The starting design is a 94-residue minibinder that sits against both a strand and a helical surface of its target, a peptide chain release factor domain-containing protein from Flavobacteriales.

Target: MNTFTNMALLEKLAMIKLRFDDVAQQIIEPEVIADMKRYVKLNKEYKDLIPIVDAYKAYKTVCDNIDESNEILESEDDPEMKEMARMELDEAVPRKAEMEECIKVLLIPKDPEDSKNAVVEIRAGAGGDEASIFAGDLYRMYTRYCE

Starting binder: SPDERLVVRIDVADTSDPDLRALLRRAAYTAMEAIRTQDMIFVALALMEALSPMVARLGYTMEPRQDRREDALVIEIRDRSGRLLLEIRIRWEN

Here is the predicted structure of the unmutated complex.
Amino acid sequence: MNTFTNMALLEKLAMIKLRFDDVAQQIIEPEVIADMKRYVKLNKEYKDLIPIVDAYKAYKTVCDNIDESNEILESEDDPEMKEMARMELDEAVPRKAEMEECIKVLLIPKDPEDSKNAVVEIRAGAGGDEASIFAGDLYRMYTRYCE
Amino acid sequence: SPDERLVVRIDVADTSDPDLRALLRRAAYTAMEAIRTQDMIFVALALMEALSPMVARLGYTMEPRQDRREDALVIEIRDRSGRLLLEIRIRWEN
């Protein structure tokens, strides 16, 4: 179980949609299609993102429906419309919770690899000696993970 | 590709500011843990999750974007005037 409790799930999924849209555009460009290694990698990412993006679309629809129903309850005077909004909420809120649990599973990465192909680089615009001290501290932290 | 590697680059505007040093430390620590997954999206999510409380507490904003030219996911942290304080770029490199 990951620890993504500090941000709204919808904001996390919007970032994934951002990446998906960019990858979808890239895989149809001639310079990408001509580069087989690039194309294969991007196309795999595109396909891996499809189920997450599909879940995002359904989740956003449910969230939007909940917001609309709450708006009706706050601003509408027609008791029949209010009762319909309450009925929608009774169904939509539990469904939202179920979708959230499913999506959290979709976002779990594969098991971490002990990879030599990883780089974290820090560049500071100002600060002089303090930047050098932080770089040393962070390097020691990194070597601990590699052990 | 076996020669590609996931790279996280963190640019910080000013390390004399203790708040920016704290953000930098949290970002670097989180990136080192998350980058082991070799999953660009997960690294971005982990960073946003780890930094969000500090960003909110300090009154800063944090926004992701896609940099098409470099094929990078970018996380930008800005102060209330819009000045870029910290920029995190996540991309594959050869």

The binder's first strand pairs with the target's backbone from Val119 to Gly125, and its first helix covers target Val120, Leu138 and Met141. Its second helix and later strands meet the target's N-terminal region, from Thr3 through Met15 to Gln26. Every structure and binding outcome here comes from computation rather than experiment. Each step modifies the parent sequence, meaning the best design so far.

Introducing Phe42Tyr into the binder keeps its predicted affinity about the same. Phe42, on the second helix, rests against target Phe4 and Pro109. Tyrosine retains only the proline contact, at no evident cost, and is not adopted at this step.

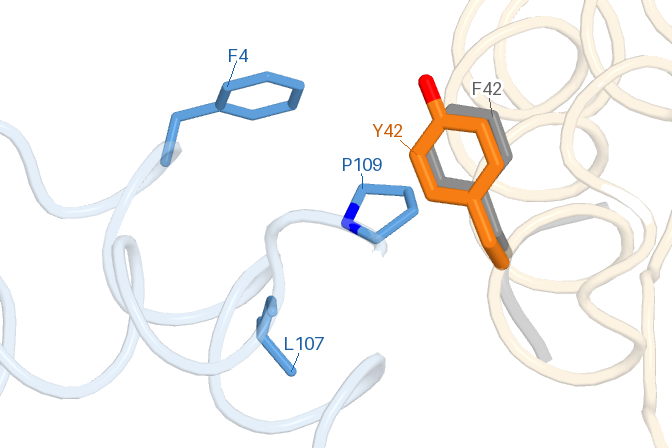
Phe42Tyr beside target Phe4, Leu107 and Pro109, with the old side chain gray, the new one orange and target residues blue. In every panel, a dashed line is a polar contact in that particular model; the text follows the consensus of the predictions, so the two can differ.

There is reason to expect that Phe42Ala + Asp71Gly makes binding weaker. The pair removes both the ring at 42 and the third-strand carboxylate that bridges to target Arg19 and Arg38. The variant cannot be placed reliably, and either loss could be responsible.

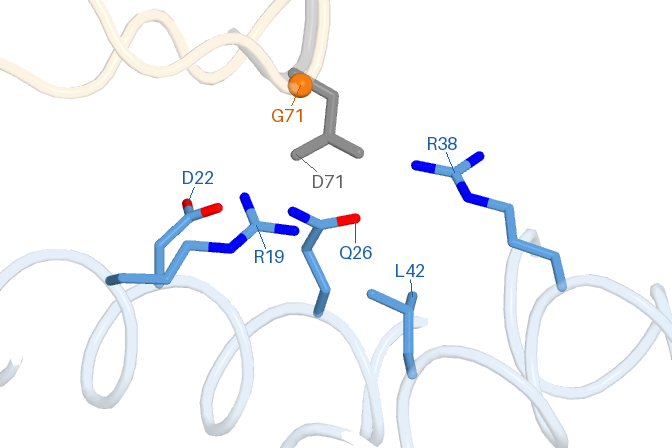
Asp71Gly with target Arg19, Asp22, Gln26 and Arg38.

When you put Val12Trp + Asp71Thr into the binder, predicted affinity falls. Val12 ends the paired strand against target Ala124, where an indole may be too bulky, and threonine cannot replace the charge of Asp71. With no dependable model of this complex, both explanations are conjecture.

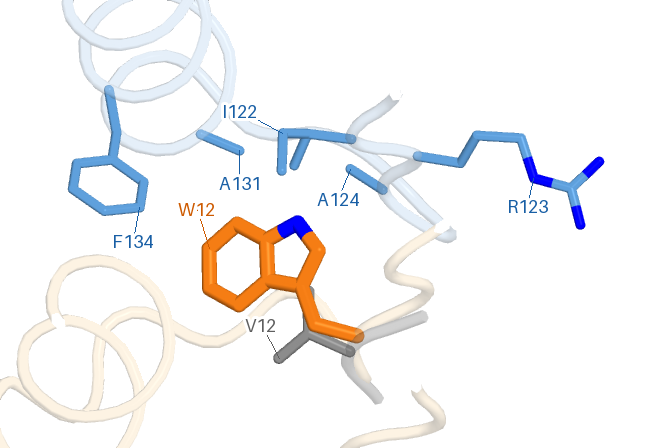
Val12Trp with target Ile122, Arg123, Ala124 and Phe134.

The prediction is that Asp11Glu + Glu49Lys weakens binding. Binder Asp11 pairs with target Arg123, while Glu49 hydrogen-bonds to the backbone of target Thr5, Asn6 and Met7 and bridges to Lys12. Lysine should suit those amides and that positive charge poorly, but the variant's placement is uncertain and neither substitution is tested alone.

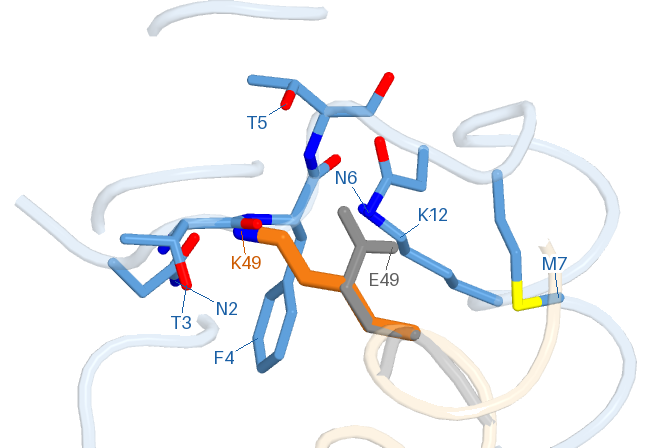
Glu49Lys, overlaid on the parent's pose, with target Thr5, Asn6, Met7 and Lys12.

The computed outcome of Glu4Asp + Arg21Ala is no real change in binding. The shorter acid still reaches target Lys41. Alanine gives up the first helix's salt bridge to target Glu130 and its contact with Phe134, apparently at little cost. The starting design remains the parent sequence.

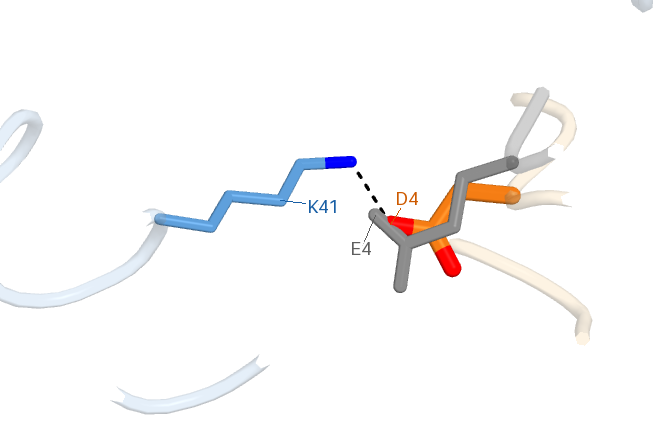
Glu4Asp beside target Lys41.

Glu49Asp + Arg68Ser yields a binder predicted to be tighter, and becomes the parent sequence. Aspartate keeps the hydrogen bonds to the target's N-terminal backbone and the bridge to Lys12. In a binder loop, Ser68 replaces salt bridges to target Asp22 and Glu29 with a hydrogen bond to Asp22. Shorter side chains may cost less to immobilize, though the credit cannot be divided.

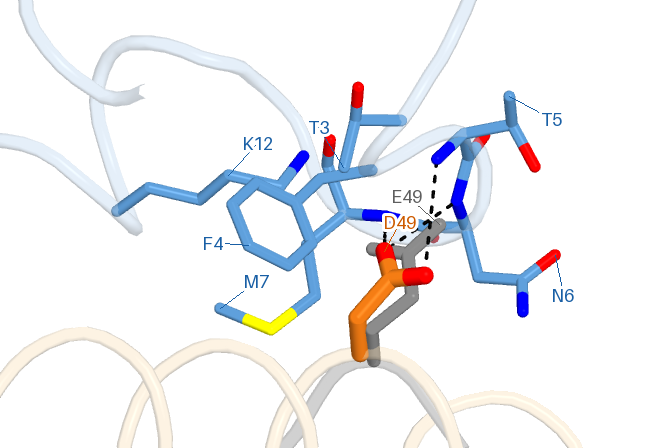
Glu49Asp with target Phe4, Thr5, Asn6, Met7 and Lys12.

Introducing Arg21Ala alone leaves modelled affinity about where it was, and the parent sequence stands. The contacts with target Glu130 and Phe134 disappear again. This salt bridge may barely repay the cost of taking its charges out of water.

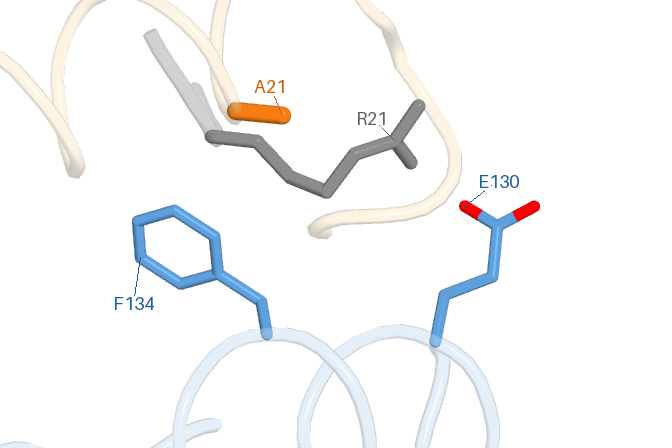
Arg21Ala with target Glu130 and Phe134.

We can expect Gln38Gly + Ile41Leu to make binding stronger, and both are carried forward. Binder Gln38 only grazes the target, and glycine makes no lasting contact. Leu41 keeps isoleucine's contacts with target Ile16 and Arg19 but loses Leu49. The contacts do not explain the gain, though glycine might ease the turn between the binder's helices.

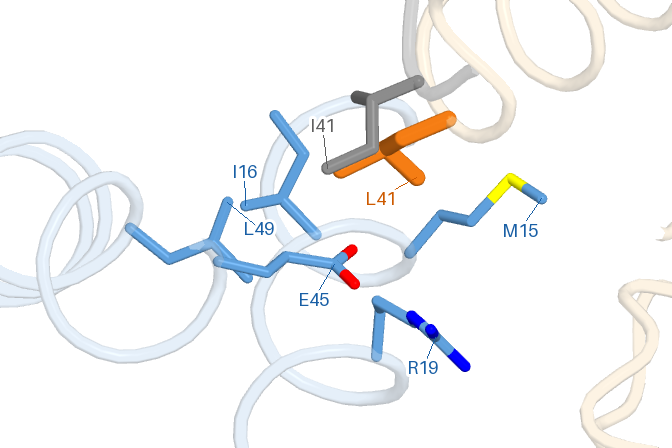
Ile41Leu with target Met15, Ile16, Arg19 and Leu49.

With Thr37Ser + Asp71Gly in the binder, computed affinity falls. Serine still lies against target Pro109, but the backbone hydrogen bond to Glu113 goes. Glycine forfeits the salt bridge to target Arg19 and the hydrogen bond to Gln26. Lost polar contacts at either site could account for the drop.

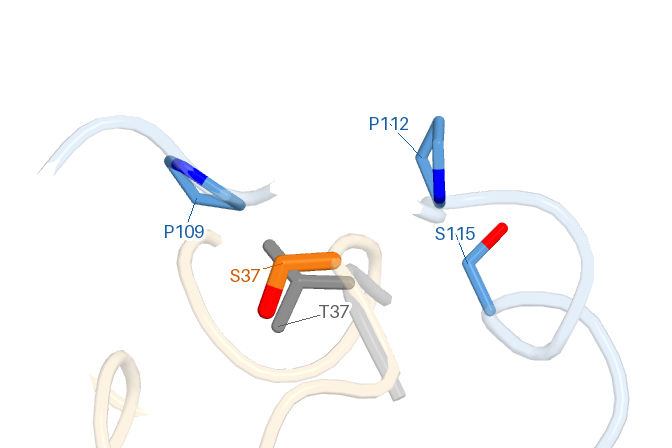
Thr37Ser with target Pro109, Pro112 and Ser115.

The expectation is that Phe42Tyr + Leu73Ile strengthens binding, and the pair joins the parent sequence. Tyrosine again keeps target Pro109 and lets go of Phe4. On the third strand, Ile73 settles against target Arg19, which leucine only brushed, and binder Met32 and Asp71 gain packing on target Tyr145 and Gln26, respectively. Tyrosine's earlier neutrality hints at isoleucine, but that test used a different parent.

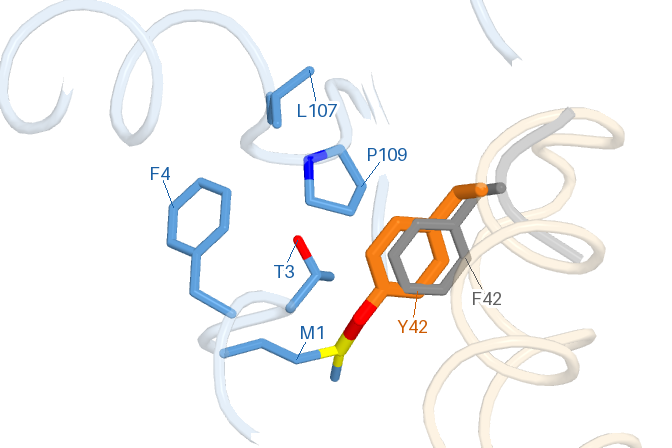
Phe42Tyr with target Thr3, Phe4, Leu107 and Pro109.

The outcome of Val7Pro + Arg21Lys is a predicted loss of binding. Lys21 scarcely reaches target Phe134, and the binder shifts. Pro7 and Arg9 now bond to the backbone of target Val120, while binder Glu4 and Arg5 lose their partners. Proline lacks an amide hydrogen and fits strands poorly, so it plausibly upsets the pairing register.

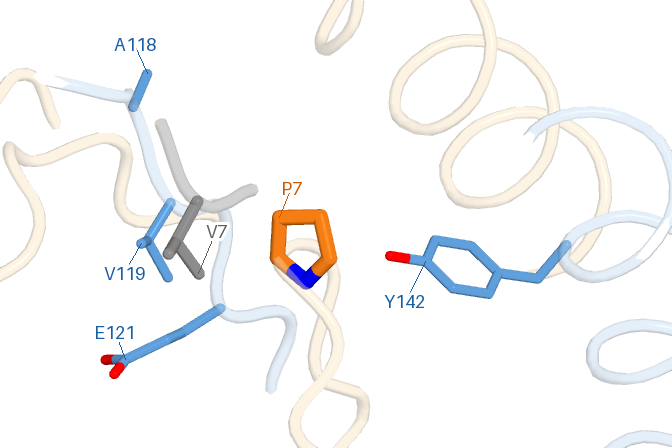
Val7Pro with target Ala118, Val119, Glu121 and Tyr142.

Arg36Asp yields a binder modelled as equivalent to the parent sequence, and is not kept. Near the end of the first helix, arginine only skims target Glu113 to Ser115. Aspartate gains a hydrogen bond to Ser115 through its backbone, and the charge here seems to matter little.

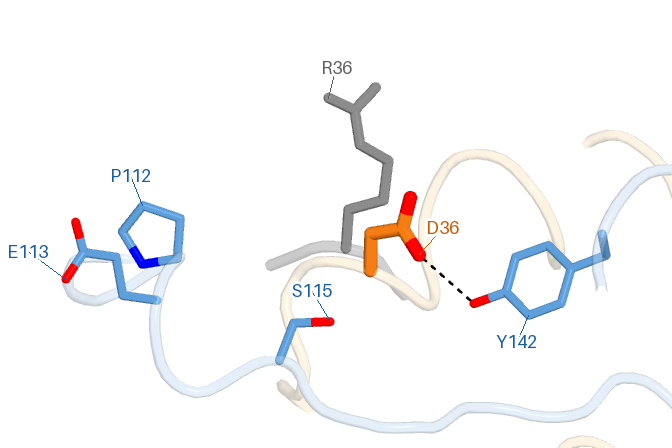
Arg36Asp with target Pro112, Glu113 and Ser115.

Introducing Asp11Glu + Arg69Asn lowers predicted affinity. Glutamate preserves the packing and salt bridge with target Arg123, and binder loop position 69 hardly meets target Arg38 before or after. The contacts offer no explanation.

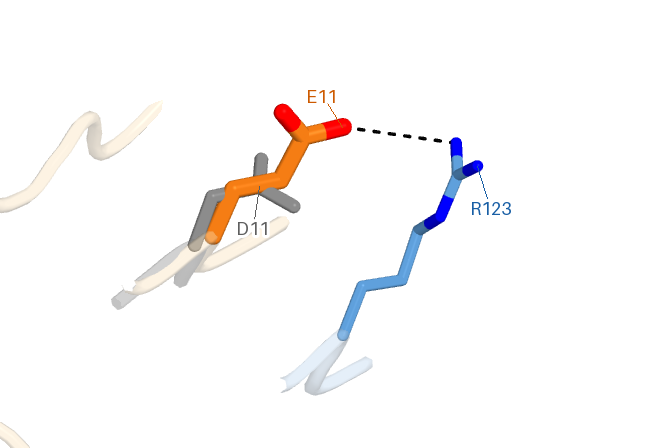
Asp11Glu beside target Arg123.

There is reason to expect that Gln66Met makes binding stronger, and it enters the parent sequence. On the second strand, glutamine hydrogen-bonds to target Arg19. Methionine gives that up but lies across target Met15 and Leu18 as well as Arg19 and Asp22, and binder Leu41 and Ile73 also pick up Met15. This helix face appears to reward a continuous nonpolar cover more than that hydrogen bond.

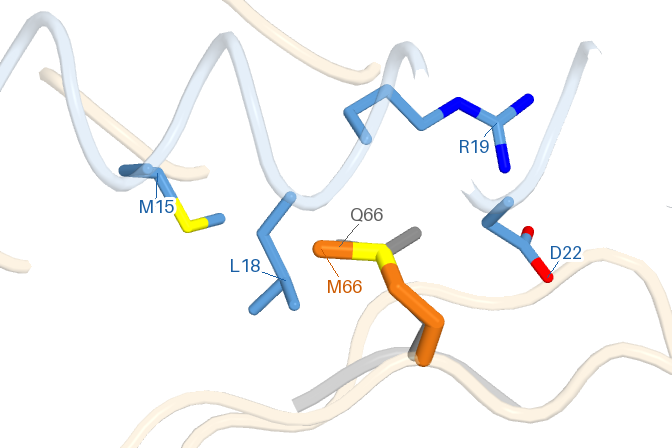
Gln66Met with target Met15, Leu18, Arg19 and Asp22.

When you put Asp39Gln + Arg80Ser into the binder, predicted affinity holds, and neither is kept. Both sit in loops. Position 39 stays at the fringe of the target loop around Pro109, and position 80 has no stable partner either way.

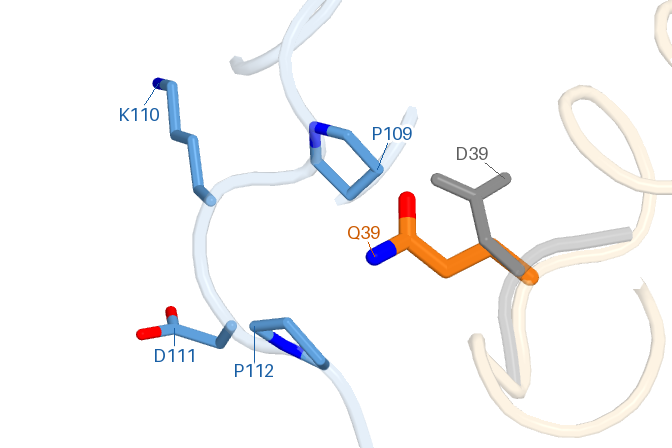
Asp39Gln with target Pro109, Lys110, Asp111 and Pro112.

The prediction is that Ala13Tyr leaves binding essentially unchanged, so alanine stays. Just past the paired strand, the ring makes fuller contact with target Gly125, but binder Asp11, Val12 and Thr15 lose contacts with target Arg123, Ala124 and Ala126. Gains and losses may cancel.

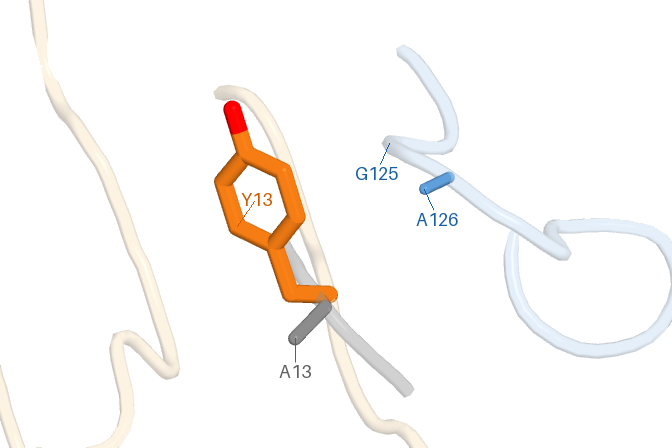
Ala13Tyr with target Gly125 and Ala126.

The computed outcome of Glu33Met + Asp71Asn is no real change in binding, and the parent sequence stands. Met33 reaches from the first helix to target Tyr145, where glutamate had no partner. Asn71 hydrogen-bonds to target Arg19 and Gln26, losing the salt bridge but also the like charge beside Asp22, which may be an even trade.

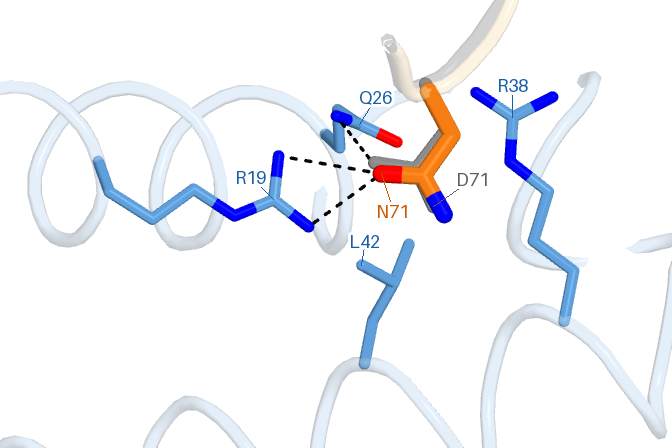
Asp71Asn with target Arg19, Gln26, Arg38 and Leu42.

The best design overall carries Gln38Gly + Ile41Leu + Phe42Tyr + Glu49Asp + Gln66Met + Arg68Ser + Leu73Ile. It is predicted to bind far better than the start, with a confidently modelled interface.

Final binder: SPDERLVVRIDVADTSDPDLRALLRRAAYTAMEAIRTGDMLYVALALMDALSPMVARLGYTMEPRMDSREDAIVIEIRDRSGRLLLEIRIRWEN

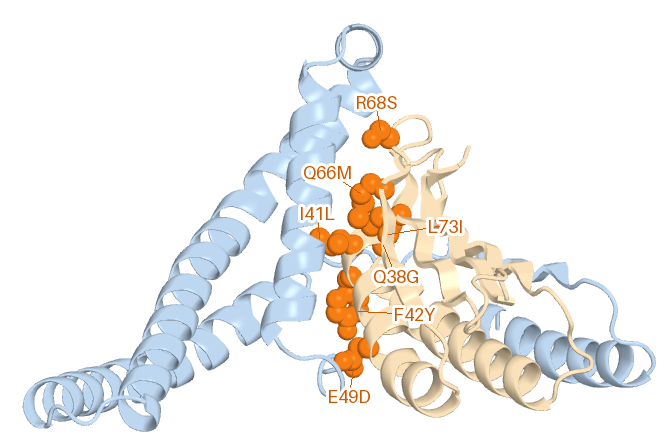
The final complex, with the target pale blue, the binder pale orange and side chains that differ from the start as orange spheres.

The predictions favor a binder whose residues 6 to 12 form a regular strand along target Asn117 to Gly125, with Asp11 facing target Arg123. Beside it, binder Leu24, Ala28, Tyr29, Met32 and Ile35 supply a largely nonpolar surface, though these were never varied. The clearest preference is for hydrophobic cover over target Met15, Leu18 and the stem of Arg19, from binder Met66 with Leu41, Leu45 and Ile73 around it. The favored designs also keep an aromatic ring at 42 against target Pro109, an acid at 49 for the target's N-terminal backbone, and aspartate or asparagine at 71 for target Arg19 and Gln26. Small residues are accommodated at binder positions 38 and 68, while 13, 21, 36, 39 and 80 tolerate the changes tried.

The things to avoid, all inferred from paired substitutions, are proline or great bulk in the pairing strand, a positive charge at 49, and stripping the side chains at 42 or 71. Glutamate at 11 also warrants caution, since it appears only in variants predicted to bind more weakly.